Student: A proline in a loop of the target, Escherichia coli EscU, sits among several residues of this nanobody.

The target is: GSHMASMSKDEVKREAKDTDGNPEIKGERRRLHSEIQSGSLANNIKKSTVIVKAPTHIAICLYYKLGETPLPLVIETGKDAKALQIIKLAELYDIPVIEDIPLARSLYKNIHKGQYITEDFFEPVAQLIRIAIDLDY

The starting binder is: EVQLVESGGGQVETGGSLRLSCQASGSLFRILAVAWFRQRPGKEREFVATINNKGTSTTYGSSVKGRFTISRDNAKSTVYLQMNSLKPEDTAVYYCYAGTLFSPSWGQGTQVTVSS

Predicted complex (target, then binder):
Amino acid sequence: GSHMASMSKDEVKREAKDTDGNPEIKGERRRLHSEIQSGSLANNIKKSTVIVKAPTHIAICLYYKLGETPLPLVIETGKDAKALQIIKLAELYDIPVIEDIPLARSLYKNIHKGQYITEDFFEPVAQLIRIAIDLDY
Amino acid sequence: EVQLVESGGGQVETGGSLRLSCQASGSLFRILAVAWFRQRPGKEREFVATINNKGTSTTYGSSVKGRFTISRDNAKSTVYLQMNSLKPEDTAVYYCYAGTLFSPSWGQGTQVTVSS
């Protein structure tokens, strides 16, 4: 089993205090804090099947559940600060994170949050999900 | 394993309506989400709508939202696509899709033609 926990209010406050300076970075962190406080980011990461990443810059969260989705659904995407938070939450919830730089970049470019993958992605994403299932054993 | 047969296509005028059916065979239909895709002339297949196994959750492509409705009748092993306010750009072969990512199943398609 996994040790799933939602981000606490104290963790959110500590994260905010650790950041100082640039107004654009402050703006990005404020938006990220809003998503964390609402629980929408954490809930989406918790239910993710697998996360594919390119180092430090991109994270793509895929959700596939027999009966609920006909195909993998991209339920979160993130770049820079958001990608780092996605990976941190994935570690907290024991969600498999797999590095595949070309796939992460191509998914980020072509599939938006809330969309099912297109046919070009069927085989490589099936391989990711197969790996993620094996890791849960 | 799951075999899918679409029906209900045809020719209709702009603003008209059609109802497509996807009849499934096999015991796995009731546990599967089902989707409709379409292929417009000269284009790749694109997502249209999906419904989960229980019929409690649906999602639509942006170009059809508000005009199309997906539903299912698990006792009859059938998924429907009600298409209203049809436009010439809805002209396509419509396919139903089911199965798993590892064992996908497509129907053979049904032609919908929307005339001006």
């Amino acid at each position: 089993g996994s040790h799933m926990a939602s981000m606490s209010k104290d963790e959110v406050k500590r994260e905010a205090k650790d950041t100082d300076g640039n107004p654009e970075i402050k703006g990005e962190r404020r938006r990220l804090h809003s998503e964390i406080q609402s629980g929408s980011l954490a809930n989406n990461i918790k239910k993710s099947t697998v996360i594919v990443k390119a180092p430090t810059h991109i994270a793509i969260c895929l959700y596939y559940k027999l009966g609920e989705t006909p195909l993998p659904l991209v339920i979160e995407t993130g770049k820079d600060a958001k990608a780092l938070q996605i990976i941190k939450l994935a570690e907290l919830y024991d969600i498999p994170v797999i590095e595949d730089i070309p796939l992460a970049r191509s998914l980020y470019k072509n599939i938006h949050k809330g969309q099912y993958i297109t046919e070009d992605f069927f085989e490589p994403v099936a391989q990711l999900i197969r790996i993620a299932i094996d890791l849960d054993y | 394993e799951v075999q899918l047969v679409e029906s209900g296509g045809g020719q209709v005028e702009t603003g008209g309506s059609l109802r497509l059916s996807c009849q499934a065979s096999g015991s796995l239909f009731r546990i599967l989400a089902v989707a409709w895709f379409r292929q417009r002339p000269g284009k790749e297949r694109e997502f249209v709508a999906t419904i989960n196994n229980k019929g409690t959750s649906t999602t639509y492509g942006s170009s059809v939202k508000g005009r199309f409705t997906i539903s299912r009748d698990n006792a009859k092993s059938t998924v429907y696509l009600q298409m209203n306010s049809l436009k010439p750009e809805d002209t396509a072969v419509y396919y139903c899709y089911a199965g798993t990512l590892f064992s996908p199943s497509w129907g053979q398609g049904t032609q919908v033609t929307v005339s001006s």

Tutor: That is the target's Pro70, numbering sequentially along each chain, as we also do for the nanobody. Every structure and change in binding here is a prediction, not a measurement. Each step mutates the binder and is compared with the parent sequence, the best design so far.

Student: What happens with Ala33→Tyr? This CDR1 alanine rests on the target's Thr69 and Pro70.

Tutor: It is expected to hurt badly. No reliable binding arrangement emerges, probably because the ring cannot fit where a methyl group meets the loop.

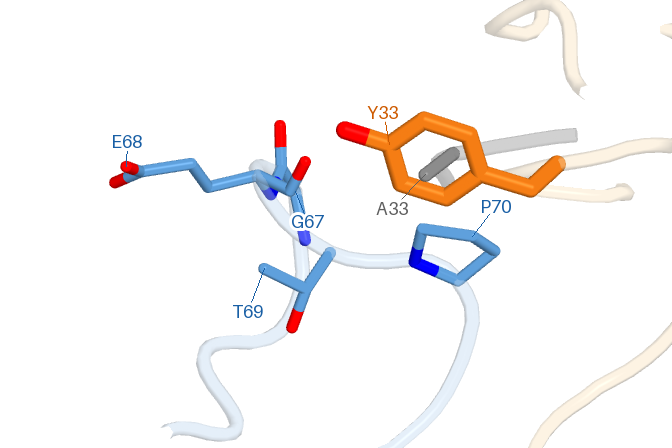
Ala33→Tyr by target residues Gly67 to Pro70, with the old side chain gray, the new one orange and the target blue. Only one of the repeated predictions is pictured each time, with dashes for its possible hydrogen bonds; the text goes by what most predictions agree on, which may be fewer bonds.

Student: And Thr50→Met/Phe102→Gln? Thr50 in CDR2 touches the target's Pro70 and Tyr116, and Phe102 in CDR3 its Ala126 and Arg130.

Tutor: The pair is predicted to be harmless, but no better. Methionine keeps both contacts, while glutamine only grazes Arg130, suggesting that the aromatic ring is dispensable.

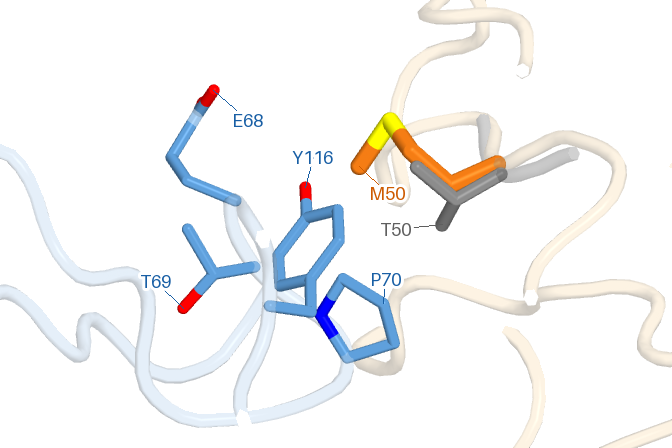
Thr50→Met near target Pro70 and Tyr116.

Student: What about Leu32→Trp/Gly99→Glu? Leu32 brushes the target's Leu66 and Gly67, and Gly99 its Tyr64.

Tutor: These are predicted to be very harmful, leaving no credible pose. Both add bulk beside the target loop, so either could crowd it.

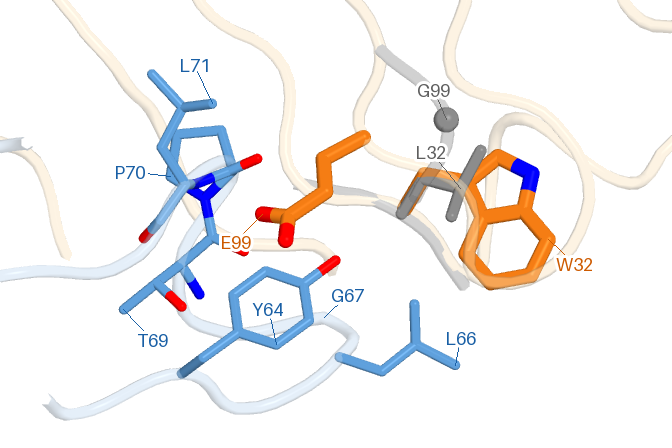
Leu32→Trp/Gly99→Glu overlaid on the parent's pose, near target Tyr64, Leu66 and Gly67.

Student: How does Arg30→Ser/Leu101→Pro fare? Arg30 has no lasting contact. Leu101 lies against the target's Tyr64, Pro72, Ala126 and Ile129, and its backbone hydrogen-bonds to Tyr64.

Tutor: Predicted binding is unchanged. Proline loses the hydrogen bond but covers the same residues, so nonpolar packing may be what counts there.

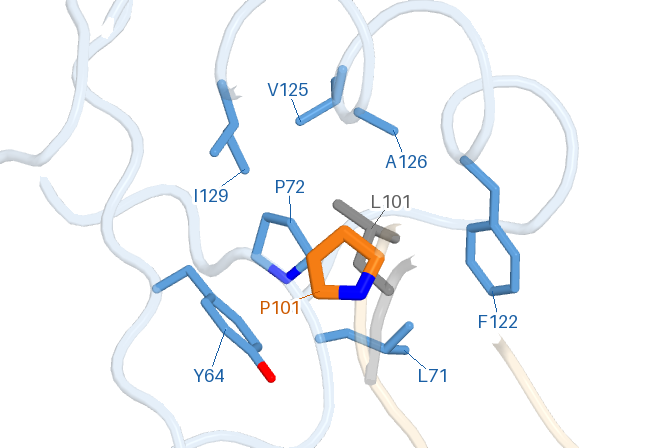
Leu101→Pro among target Tyr64, Pro72, Ala126 and Ile129.

Student: Take Ala33→Val/Phe102→Pro, replacing side chains on the target's Thr69 and Pro70, and on its Ala126 and Arg130.

Tutor: That is expected to hurt severely. Valine reaches target residues Gly67 through Pro70, proline meets Glu123 and Ala126, and the binder's Leu101 leaves the target's Tyr64. Either valine's bulk or proline's rigidity might displace the loops.

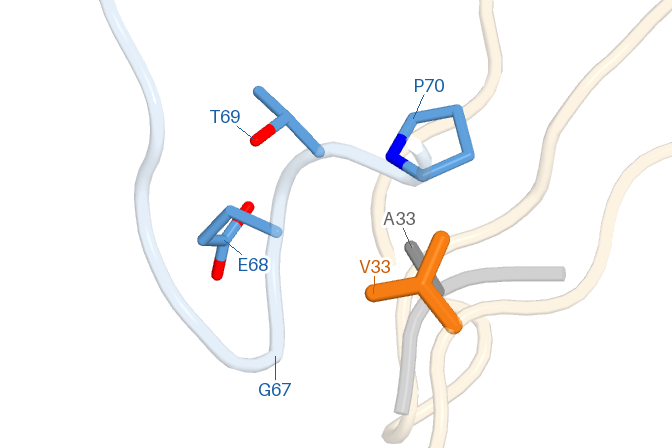
Ala33→Val against target Gly67 to Pro70.

Student: Would Ala33→Gln alone suit that spot on the target's Thr69 and Pro70?

Tutor: It is predicted to be highly harmful, and the model finds no dependable pose. Even a flexible side chain seems too large here.

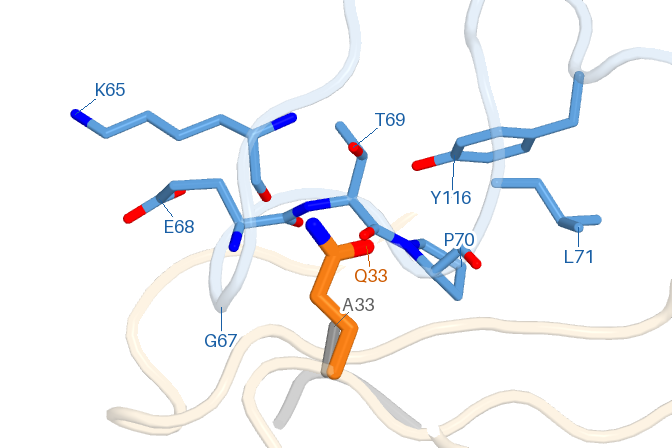
Ala33→Gln overlaid on the parent's pose, near target Gly67 to Leu71.

Student: The binder's Ala35 also touches the target's Pro70. What does Ala35→Phe do?

Tutor: Expect it to hurt greatly. The complex has no convincing arrangement, plausibly because the ring claims the space Pro70 needs.

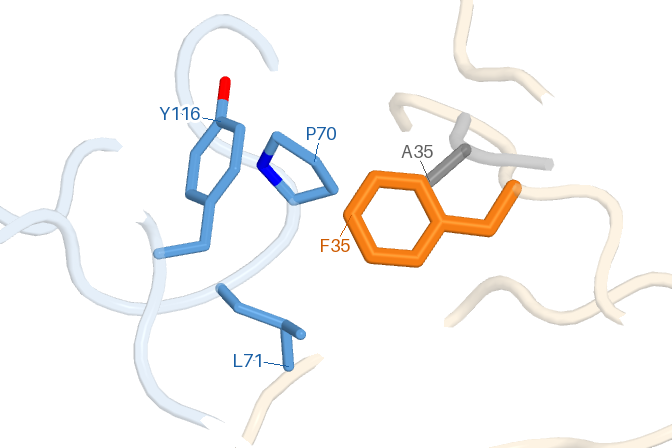
Ala35→Phe near target Pro70, Leu71 and Tyr116.

Student: How about Ala33→Gly/Phe102→Glu, removing the methyl on the target's Thr69 and Pro70 and the ring on its Ala126 and Arg130?

Tutor: This is predicted to be harmful. Glycine makes a backbone hydrogen bond with the target's Gly67 and glutamate a salt bridge with Arg130, but both side chains' packing disappears. The missing methyl may matter, though this step cannot separate the two.

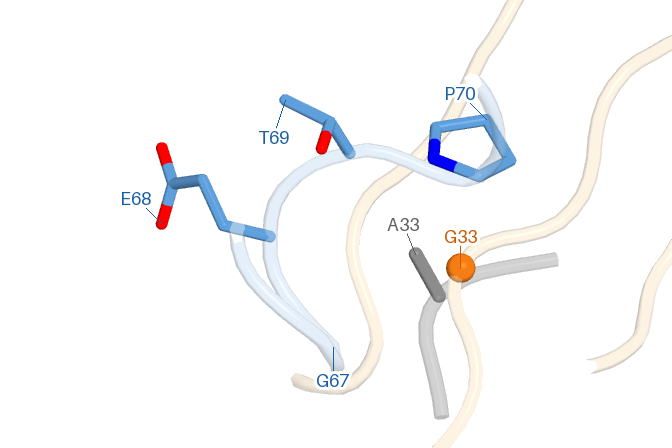
Ala33→Gly beside target Gly67 to Pro70.

Student: And Ala35→Ser, at the other methyl touching the target's Pro70?

Tutor: Small as it is, it is expected to hurt a lot. Serine hardly reaches Pro70, and the binder's Ala33 loses the target's Thr69. A hydroxyl probably pays to shed water and gains little against a nonpolar ring.

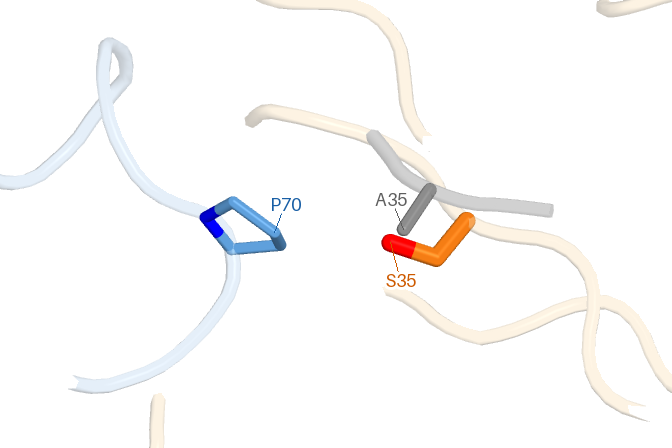
Ala35→Ser beside target Pro70.

Student: What of Leu32→Thr/Pro104→Trp? Leu32 skims the target's Leu66 and Gly67, while Pro104 in CDR3 has no stable contact.

Tutor: This is expected to help, and it becomes the parent sequence. Threonine still only skims the loop, but tryptophan settles on the target's Phe122, Glu123 and Ala126. The binder's Leu101 switches its backbone hydrogen bond from target Tyr64 to Arg130. Covering the helix with a broad ring is a plausible reason, although the mutations come together.

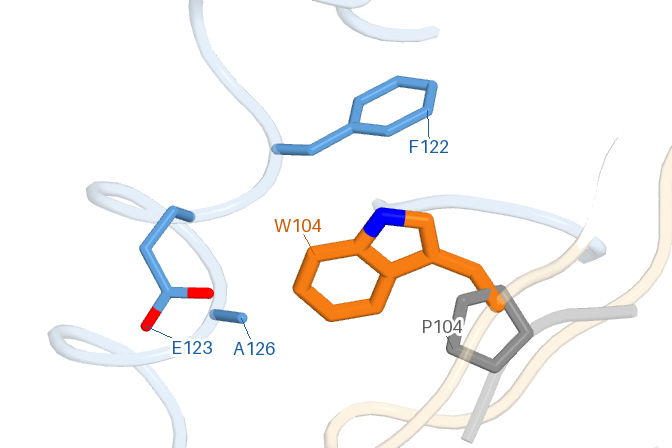
Pro104→Trp against target Phe122, Glu123 and Ala126.

Student: In this parent, Phe102 lies on the target's Arg130. What does Phe102→Glu do by itself?

Tutor: It is predicted to be helpful and is carried forward. Glutamate makes only a glancing contact with Arg130, so the contacts don't explain the gain, though opposite charges may attract at a distance. It also casts more suspicion on Gly33 in the earlier pairing.

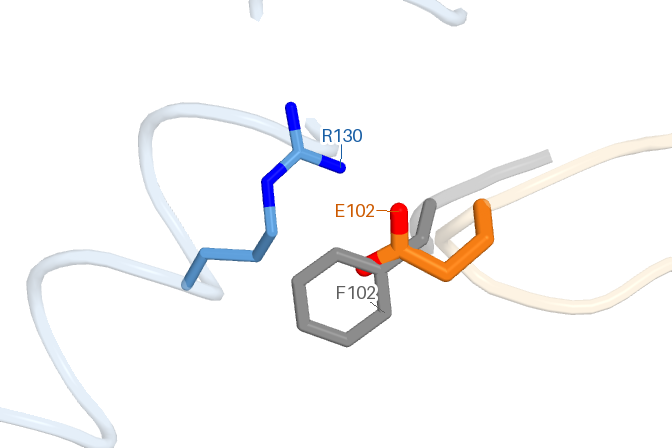
Phe102→Glu near target Arg130.

Student: And Val34→Ile/Thr100→Asp? Val34 has no regular target contact, and Thr100 rests on the target's Leu66.

Tutor: They are predicted to be neutral, so neither is kept. Isoleucine stays out of the interface, and aspartate just grazes the target's Tyr64 and Leu66. Threonine's packing apparently contributes little.

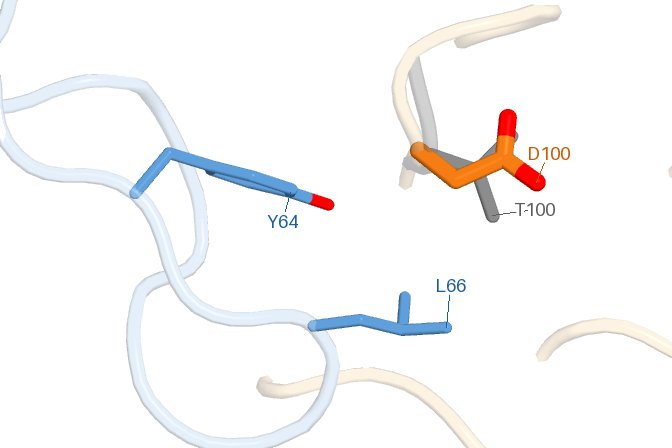
Thr100→Asp near target Tyr64 and Leu66.

Student: What about Tyr97→Ile/Thr100→Asp? Tyr97 in CDR3 contacts the target's Pro70, Leu71 and Phe122, and Thr100 its Leu66.

Tutor: The combination is expected to help, and both join the parent sequence. Isoleucine retains Leu71 and Phe122, while aspartate again makes little contact. The binder's Trp104 gains the target's Tyr64 and its Phe37 gains Tyr116, though its Arg45 loses a salt bridge to target Glu119. Since Asp100 brought no gain with Ile34, isoleucine at 97 is the likelier contributor, perhaps by letting its neighbours settle closer.

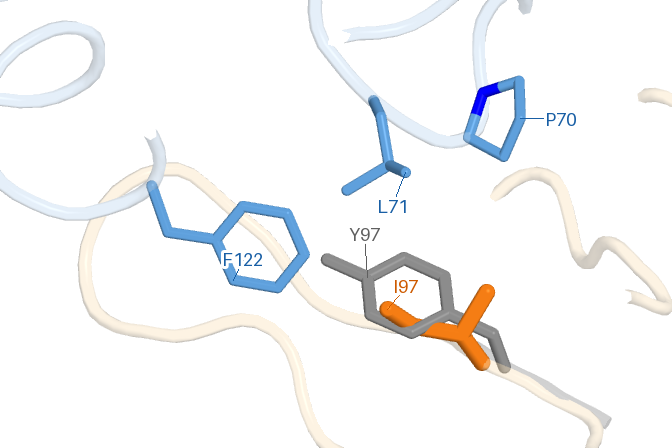
Tyr97→Ile beside target Pro70, Leu71 and Phe122.

Student: Consider Ala33→Asp/Ile97→Glu. Ala33 now touches the target's Glu68, Thr69 and Pro70, and Ile97 its Leu71 and Phe122.

Tutor: They are predicted to be extremely harmful, with no trustworthy pose. Both put negative charge where nonpolar groups packed, and aspartate might also repel Glu68. Either could be responsible.

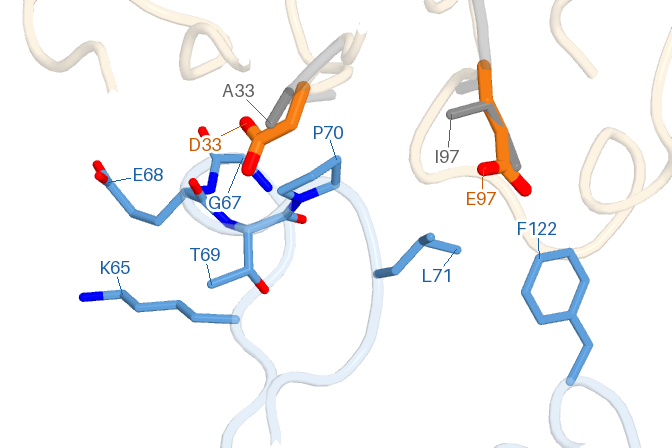
Ala33→Asp/Ile97→Glu overlaid on the parent's pose, near target Glu68, Pro70, Leu71 and Phe122.

Student: And Ala33→Thr/Asp100→Glu? Ala33 sits on the target's Glu68 to Pro70, while Asp100 brushes its Tyr64 and Leu66.

Tutor: These are expected to hurt substantially. Threonine keeps the packing and hydrogen-bonds to the backbone of target Gly67 and Glu68, while glutamate remains peripheral. However, the binder's Asn52 loses its hydrogen bond to Glu68, and its Ile97 loses the target's Leu71. Threonine may wedge the loop out of place, which new hydrogen bonds would not repair.

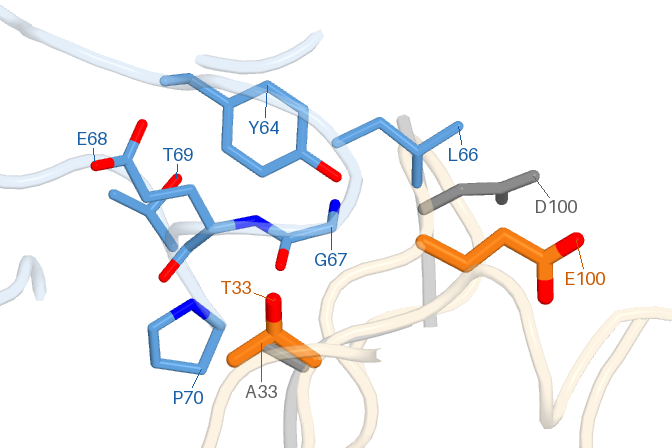
Ala33→Thr/Asp100→Glu near target Tyr64 and Leu66 to Pro70.

Student: How does Ile31→Leu/Thr50→Asp turn out? Ile31 shares a backbone hydrogen bond with the target's Gly67, and Thr50 touches its Pro70.

Tutor: The pair is predicted to be harmless, without improving on the parent. Leucine keeps the bond, which needs no particular side chain. Aspartate packs on Pro70 and the target's Tyr116 and hydrogen-bonds to the latter, perhaps just offsetting the cost of burying a charge.

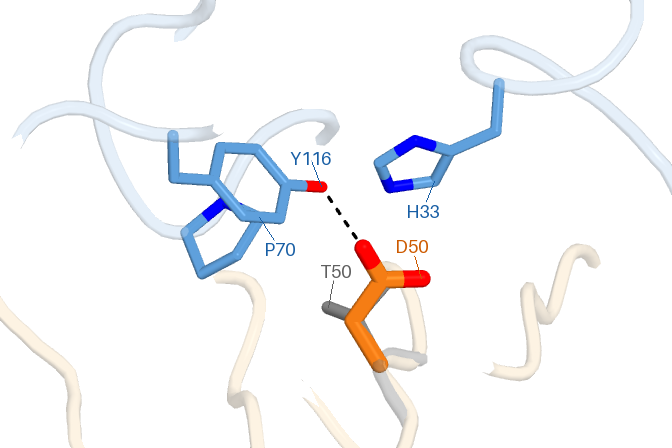
Thr50→Asp near target Pro70 and Tyr116, with the old binder overlaid on the new pose.

Student: Which design comes out best?

Tutor: The one carrying Leu32→Thr/Tyr97→Ile/Thr100→Asp/Phe102→Glu/Pro104→Trp. It is predicted to bind far better than the start, with a confidently modelled interface.

Its sequence is: EVQLVESGGGQVETGGSLRLSCQASGSLFRITAVAWFRQRPGKEREFVATINNKGTSTTYGSSVKGRFTISRDNAKSTVYLQMNSLKPEDTAVYYCIAGDLESWSWGQGTQVTVSS

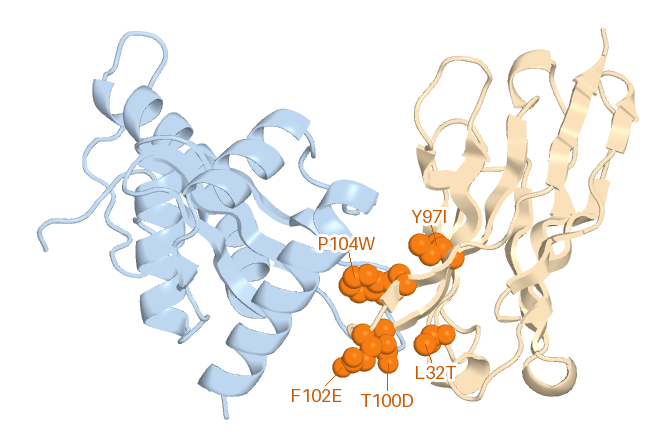
The final complex, with the target pale blue, the binder pale orange and the mutated side chains as orange spheres.

Student: So what does this target want from a binder?

Tutor: The predictions favor alanine at binder positions 33 and 35, snug against the target's Pro70. Around them, the binder's Ile31 and Asn53 make backbone hydrogen bonds to target Gly67, and its Asn52 bonds to Glu68. Framework residues Phe37 and Phe47 cover the target's Tyr116, and the binder's Trp106 meets its Glu119 and Phe122.

In CDR3, they favor nonpolar packing: isoleucine at 97 on the target's Leu71 and Phe122, leucine or possibly proline at 101 against its Tyr64, Ala126 and Ile129, and tryptophan at 104 spanning its loop and helix. Glutamate suits position 102, near target Arg130, while 50 and 100 appear more tolerant.

Above all, they argue against replacing either alanine, and, less certainly, against added bulk at 32 or 99 and charge at 97.